The target was the transposon-transfer assisting protein from Oscillospiraceae.

Target sequence: MNFNHEELMLMMLYNTGTRLGLVQELRLMQCYLMPDETALRELSENVIDKLKLLTDEQFAEIEFPMD

Starting antibody Fv, numbered sequentially along each chain: VH: QVQLQQSGPRLVRPSQTLSLTCAISGDSSTSRVILYSWIRQSPSRGLEWLGRTYYLLSWINDYAVSVKSRITVNPDTSRNQFTLQLNSVTPEDTALYYCARAENPRTELGIWGQGTLVTVSS VL: QSALTQPASVSGSPGQSITISCTGTSSEVGYLDDVSWYQQHPDKAPKVLLYEVNKRPSGVSSRFSGSKSGNTASLTISGLQAEDQADYHCSSPANLRRPVFGGGTKLTVL

This is the structural model for those sequences.
Amino acid sequence: MNFNHEELMLMMLYNTGTRLGLVQELRLMQCYLMPDETALRELSENVIDKLKLLTDEQFAEIEFPMD
Amino acid sequence: QVQLQQSGPRLVRPSQTLSLTCAISGDSSTSRVILYSWIRQSPSRGLEWLGRTYYLLSWINDYAVSVKSRITVNPDTSRNQFTLQLNSVTPEDTALYYCARAENPRTELGIWGQGTLVTVSS
Amino acid sequence: QSALTQPASVSGSPGQSITISCTGTSSEVGYLDDVSWYQQHPDKAPKVLLYEVNKRPSGVSSRFSGSKSGNTASLTISGLQAEDQADYHCSSPANLRRPVFGGGTKLTVL
């Protein structure tokens, strides 16, 4: 399971420390998207779909880019 | 090194719009998400986060519930700045307003501007 | 009322260690995971001391350390110095990673 750069950035912004917590935050964020913010809606939906396919252990192994 | 310089009027009348600008200097390009935020501070409420804007495929705004109906935060990439607008102010909006910028989303509120004391009074 | 509870004031003598606590409520704040600490001298903007509980930005002294146990985070200042006299604020992300702040703690160095 690979995440692209934008997906990782979105995940870093909303990560709560758990896979399901991150999914919940992203779903909540989607409720605030304006109708013309379709790119971010699609990006977040792709992240949610990928997160649903992971185990919690696999989620814990994800390495986020740090400077 | 990045620096933030704030500007804007220091006295605003009730029911009018409070507008502040935060100019960014010393910045360089990054592929990371940069958070542009506004925070205010008053004796009665302490520090209060008002909202932020950031670019991730498009500009996204995220505002505190307490001010969501009145606030707008706008980026101005051509002038390397971002602005705060707060509509329909009352004396309870009297506060020291800060802008902040973070290149690491996990830091939340990295560097802060110098602060602008805004008094709302007739 | 602040979403995070801090003592209103603490004091210490030069050379001592002091600890400032920050406790979250269970409803709006949620889990205290990414606590940040800010130092604010009089008439100055807040400055980040710690983020992600215990991480120090470049240029922040190792005398500042952080920890978290349960829903309480702590800032410890060791080797207390006169210039440490300031206000200290904790913050934590809440819903949608929106920051909330404690009420602040005034540190007096005696």

All structures and binding effects described here were predicted rather than measured.

Trial 1 was VH P105G, and its predicted effect on binding was strongly unfavorable. The CDR-H3 proline had rested against target Met12 and Leu13, whereas the variant could not be placed reliably on the target. Glycine removes the nonpolar ring and frees the backbone, either of which could have hurt. The starting design remained the parent sequence.

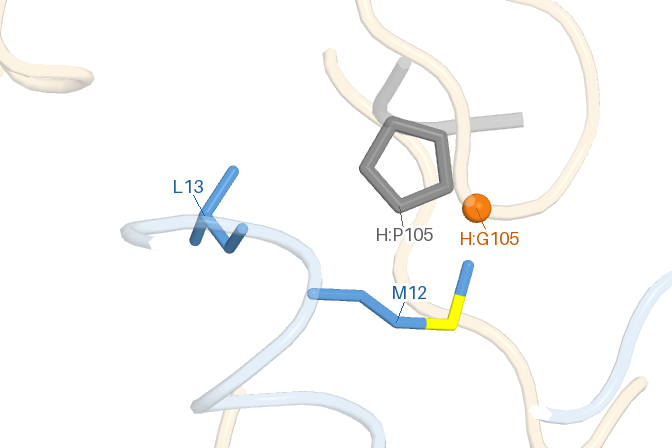
VH P105G overlaid on the parent's pose near target Met12 and Leu13, with the old side chain gray, the new residue orange and target residues blue. These views use one predicted model apiece and draw its polar contacts as dashes; the text counts only contacts that most of the models share.

With VH W59H + VH E103R + VL Y31L in trial 2, the binder was predicted to bind more tightly. In CDR-H3, Glu103 had made no lasting contact, but Arg103 formed a salt bridge with target Asp67. CDR-H2 Trp59 and CDR-L1 Tyr31 had only grazed target Glu37 and Thr16, respectively, and their replacements found no stable partner. Reversing a charge near the target's acidic C-terminus plausibly helped, although that mutation was not tested alone. All three were carried forward.

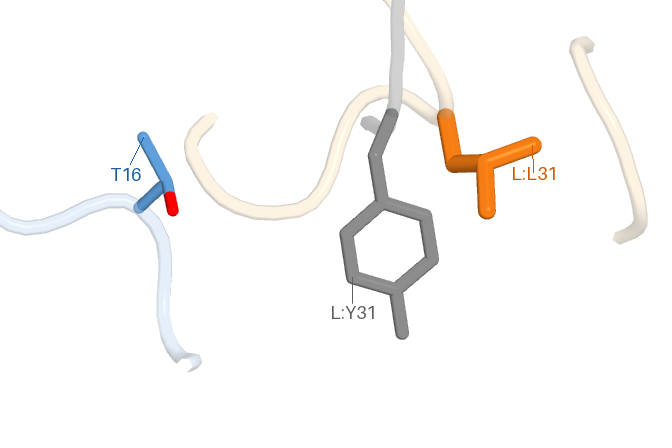
VL Y31L beside target Thr16.

Trial 3's binder, carrying VH R103Y + VL L96I, underperformed the parent sequence in predicted binding. VH Tyr103 gave up the Asp67 salt bridge and merely brushed target Leu13. CDR-L3 Leu96 had packed against target Leu28, Met29 and Tyr32 and hydrogen-bonded through its backbone to Glu25; isoleucine kept only Leu28. The binder shifted, with VH Ser29 and Ser31 gaining hydrogen bonds to Asp67 while contacts with target His5, Glu6 and Met66 were lost. Either the missing charge or isoleucine's different branching could have been responsible. Neither mutation was kept.

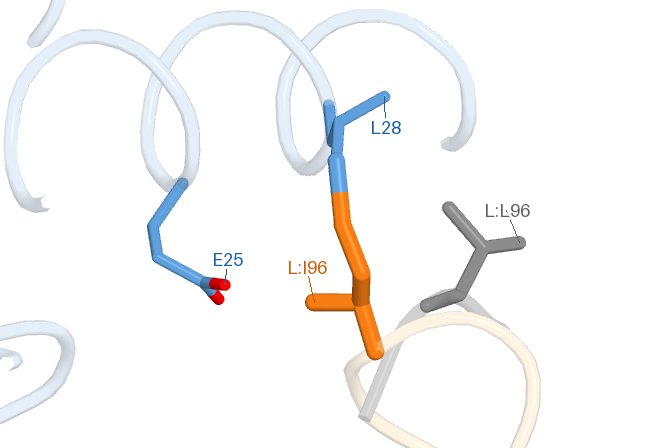
VL L96I near target Glu25 and Leu28, with the parent overlaid on the new pose.

In trial 4, the complex bearing VL N95R was modelled as tighter than that of the parent sequence. Both side chains lay against target Leu28, so this CDR-L3 contact did not explain the gain. Attraction between arginine and the nearby target Glu25 was one possibility. The mutation joined the parent sequence.

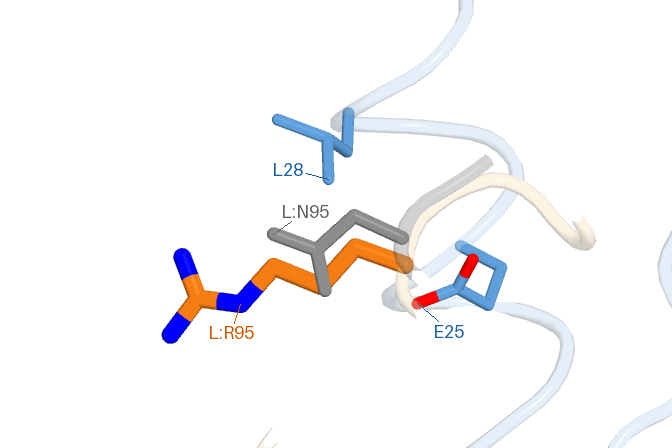
VL N95R with target Glu25 and Leu28.

According to the prediction for trial 5, the VH S31I + VL R95G variant bound far worse. CDR-H1 position 31 lost its backbone hydrogen bond to target His5, while VL Gly95 lost the packing against target Leu28 and only skimmed Glu25. A new contact between VL Arg97 and target Thr16 evidently did not compensate. A side-chain change can cost a backbone bond by repositioning a loop, which may have happened here. The pair was discarded.

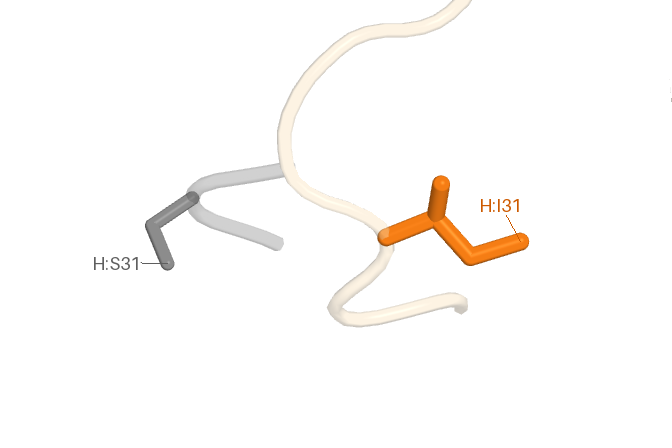
VH S31I, with the parent overlaid on the new pose and no target residue close enough to draw.

Trial 6 introduced VH R106Q + VH L109F; relative to the parent sequence, computed binding improved. Arg106 had been in marginal contact with target Met66, and neither new residue engaged the target consistently. However, their CDR-H3 neighbor Asn104 gained packing against target Met12 and hydrogen bonds to the backbone of Met9 and Leu13. The benefit may therefore have been indirect, through the shape of the loop. Both mutations were retained.

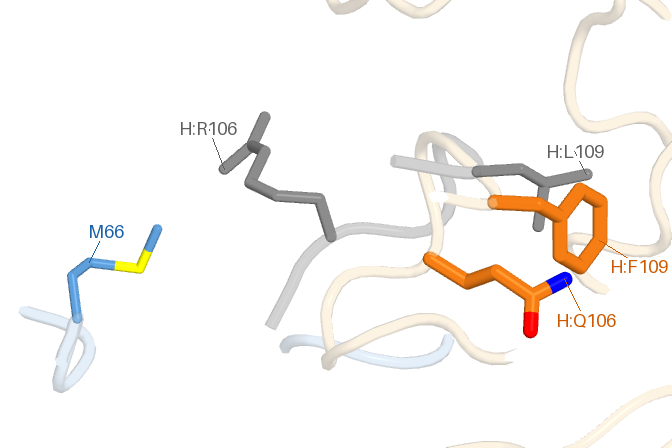
VH R106Q + VH L109F with target Met66.

Trial 7 was VL R98L, with a strongly unfavorable predicted effect. CDR-L3 Arg98 had leaned on target Tyr32, but leucine held no contact. The VL Arg95 salt bridge to target Glu25, present in this parent, also vanished, as did the contacts of VH Tyr54 and VL Leu96 with target Tyr14. New hydrogen bonds to target Tyr32 and Asn15 did not offset this, suggesting that Arg98 helped organize the surrounding interface. It stayed in place.

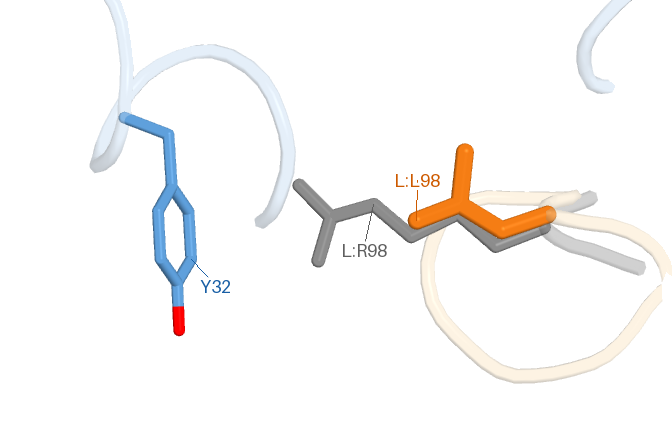
VL R98L beside target Tyr32.

With VH L35S + VH P105V in trial 8, the binder was expected to bind far less tightly. Small, polar Ser35 lost the CDR-H1 leucine's contact with target Leu13. Val105 reached Leu13 but abandoned the proline's partners, by then target Met12 and Met66. VH Ser31 and Asn104 also lost hydrogen bonds. Poorer nonpolar coverage and an altered CDR-H3 shape were both plausible causes, and the pair was dropped.

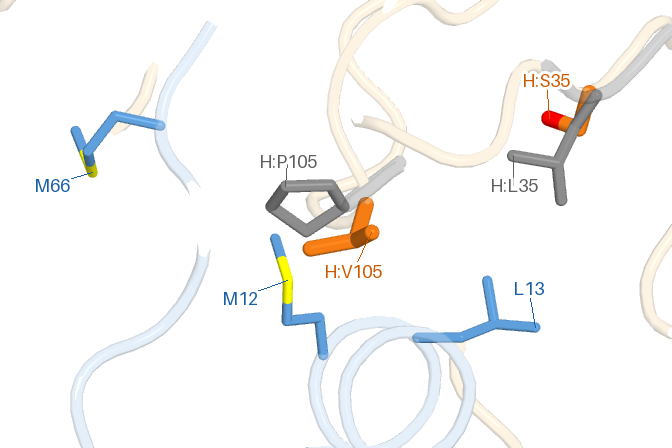
VH L35S + VH P105V with target Met12, Leu13 and Met66.

Trial 9's binder, carrying VH T30S + VH L56N, fell far short of the parent sequence in predicted binding. No dependable pose emerged, leaving only the old contacts to interpret. Thr30 had scarcely reached target Asp67, whereas CDR-H2 Leu56 had nestled against target Glu6, Leu10 and Leu43. Placing a polar amide on that largely hydrophobic surface was the likelier problem, though it was not isolated. Neither mutation was kept.

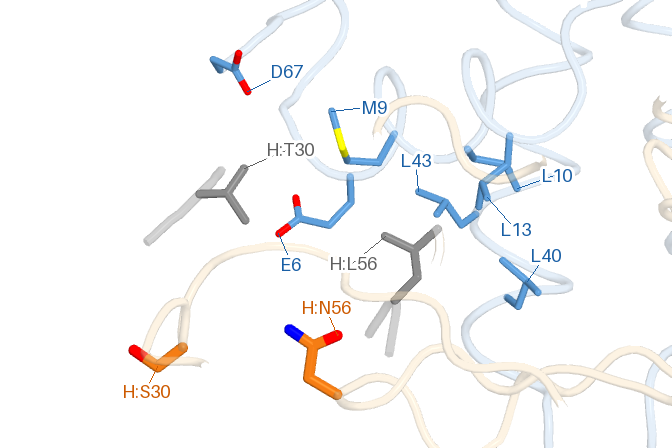
VH T30S + VH L56N overlaid on the parent's pose, with target Glu6, Met9, Leu10, Leu13, Leu40, Leu43 and Asp67.

In trial 10, the complex bearing VH I60V + VH T107P was modelled as about as tight as before. The shorter CDR-H2 valine kept target Leu40 but no longer reached Glu37. CDR-H3 position 107 had no persistent contact in either form, although VH Asn104 lost its bond to target Met9. These losses seemed tolerable, but the parent sequence stayed unchanged.

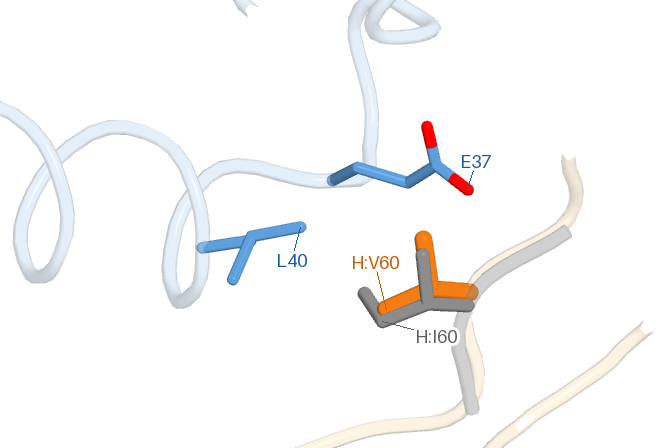
VH I60V with target Glu37 and Leu40.

According to the prediction for trial 11, the VH R32N + VH R103Y + VH N104W variant bound far worse. Both arginines had formed salt bridges with target Asp67, and CDR-H1 Arg32 had also packed against Met66. Asn32 only grazed Asp67, and Tyr103 had no steady partner. Trp104 covered target Met9, Met12 and Leu13 and bonded to the Met12 backbone, but VH Leu57 and Pro105 lost packing. Lost charge pairing, crowding by tryptophan, or both may have been to blame. All three were discarded.

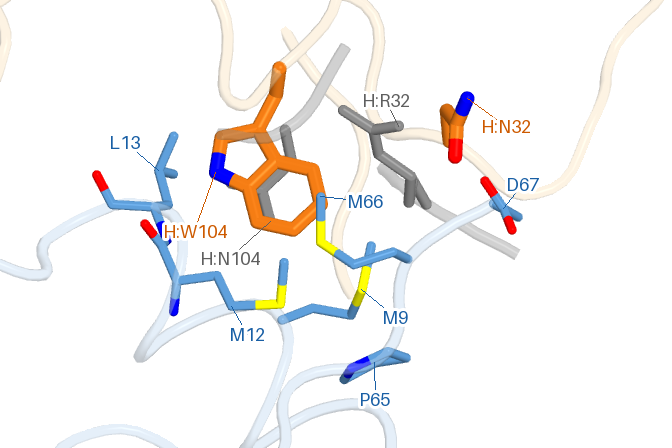
VH R32N + VH N104W with target Met9, Met12, Leu13, Pro65, Met66 and Asp67.

Trial 12 introduced VH R32N + VL R97Y; computed binding deteriorated sharply. The variant's placement was too uncertain to assign contacts. The two arginines had held separate regions, target Met66 and Asp67 for VH Arg32 and target Tyr14 for VL Arg97, so weakening either could have mattered. Both arginines stayed.

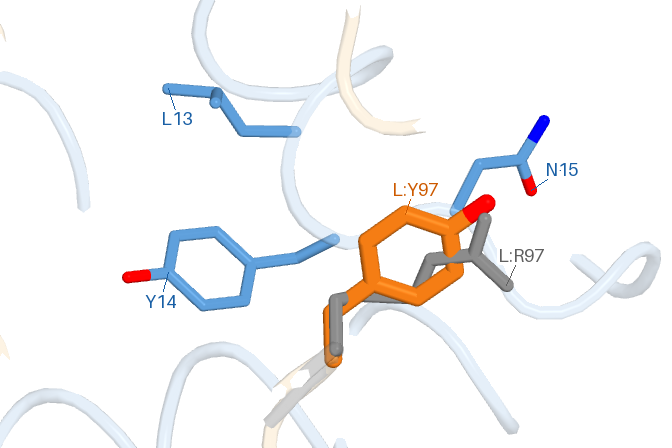
VL R97Y overlaid on the parent's pose near target Leu13, Tyr14 and Asn15.

Trial 13 was VH R32S + VH I60V, and its predicted effect was roughly neutral. Ser32 replaced the arginine's packing and salt bridge with a hydrogen bond to target Asp67, while Val60 again kept only target Leu40. A positive charge at VH position 32 thus appeared dispensable, at least with VH Arg103 present. The parent sequence was retained.

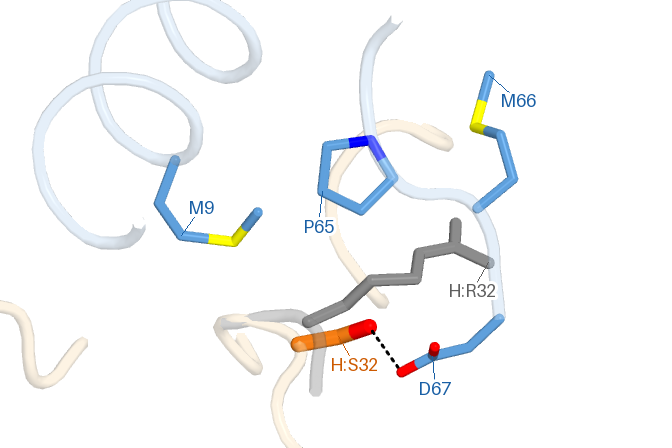
VH R32S with target Met9, Pro65, Met66 and Asp67.

With VH R32Y + VH N61H in trial 14, the binder was predicted to bind more tightly. VH Tyr32 traded the salt bridge for broad packing against target Met9, Pro65, Met66 and Asp67, plus a hydrogen bond to the Met66 backbone. In CDR-H2, His61 bonded through its backbone to target Glu37, which Asn61 had only brushed. VH Leu56 also reached target Leu40, and framework VH Tyr63 met target Met34. Either mutation could have contributed, and both were adopted.

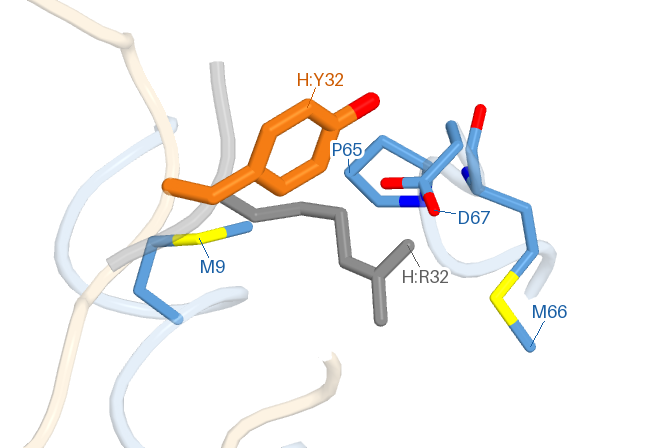
VH R32Y with target Met9, Pro65, Met66 and Asp67.

Trial 15's binder, carrying VH Y32H + VH L57T, underperformed the parent sequence in predicted binding. His32 stayed against target Met66 and hydrogen-bonded to Asp67, but lost Met9 and Pro65. CDR-H2 Thr57 kept target Glu6 but lost Ala39 and Leu43, and VH Leu56 slipped off Leu40. Both smaller, more polar replacements probably buried less hydrophobic surface. Neither was kept.

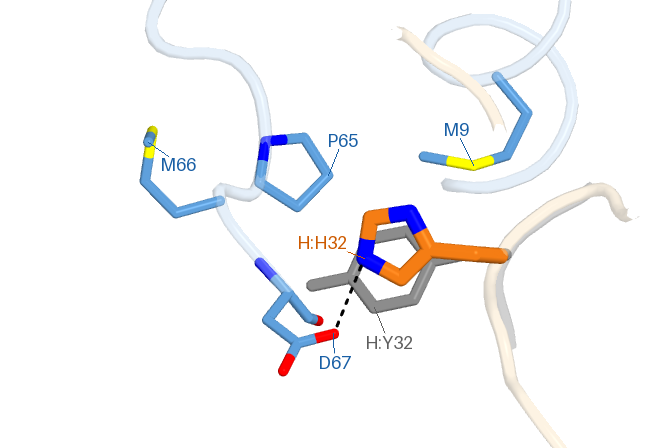
VH Y32H with target Met9, Pro65, Met66 and Asp67.

The best design came from trial 14, with a confidently modelled interface and far better predicted binding than the start. It carried VH R32Y + W59H + N61H + E103R + R106Q + L109F and VL Y31L + N95R.

Final sequence: VH: QVQLQQSGPRLVRPSQTLSLTCAISGDSSTSYVILYSWIRQSPSRGLEWLGRTYYLLSHIHDYAVSVKSRITVNPDTSRNQFTLQLNSVTPEDTALYYCARARNPQTEFGIWGQGTLVTVSS VL: QSALTQPASVSGSPGQSITISCTGTSSEVGLLDDVSWYQQHPDKAPKVLLYEVNKRPSGVSSRFSGSKSGNTASLTISGLQAEDQADYHCSSPARLRRPVFGGGTKLTVL

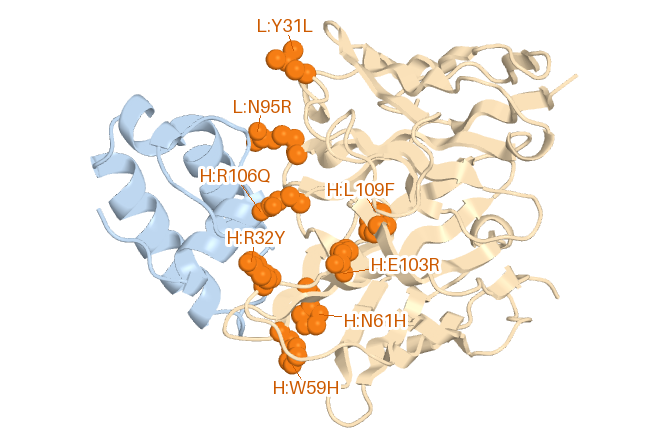
The final complex, with the target pale blue, the binder pale orange and side chains that differ from the start as orange spheres.

Overall, the predictions favored nonpolar coverage of the target's helices, supported by hydrogen bonds. VH Val33, Leu35 and Tyr54 covered target Met9 and Leu13, with Tyr54 also bonding to Tyr14. VH Leu56 and Leu57, with isoleucine or valine at position 60, covered the surface around target Leu10, Leu40 and Leu43. VL Leu96 fitted against target Leu28, Met29 and Tyr32, flanked by arginines at VL 95, 97 and 98. Near the target's C-terminus, the favored design had tyrosine at VH 32 and arginine at VH 103, while VH Ser31 and His61 supplied backbone bonds to target His5 and Glu37.

Single mutations argued most clearly against glycine at VH 105 and leucine at VL 98, even though the original proline and arginine were not among the final design's main contacts. Combined mutations suggested also avoiding small polar replacements for the contacting VH leucines, isoleucine at VH 31 or VL 96, asparagine at VH 32, and tyrosine at VH 103.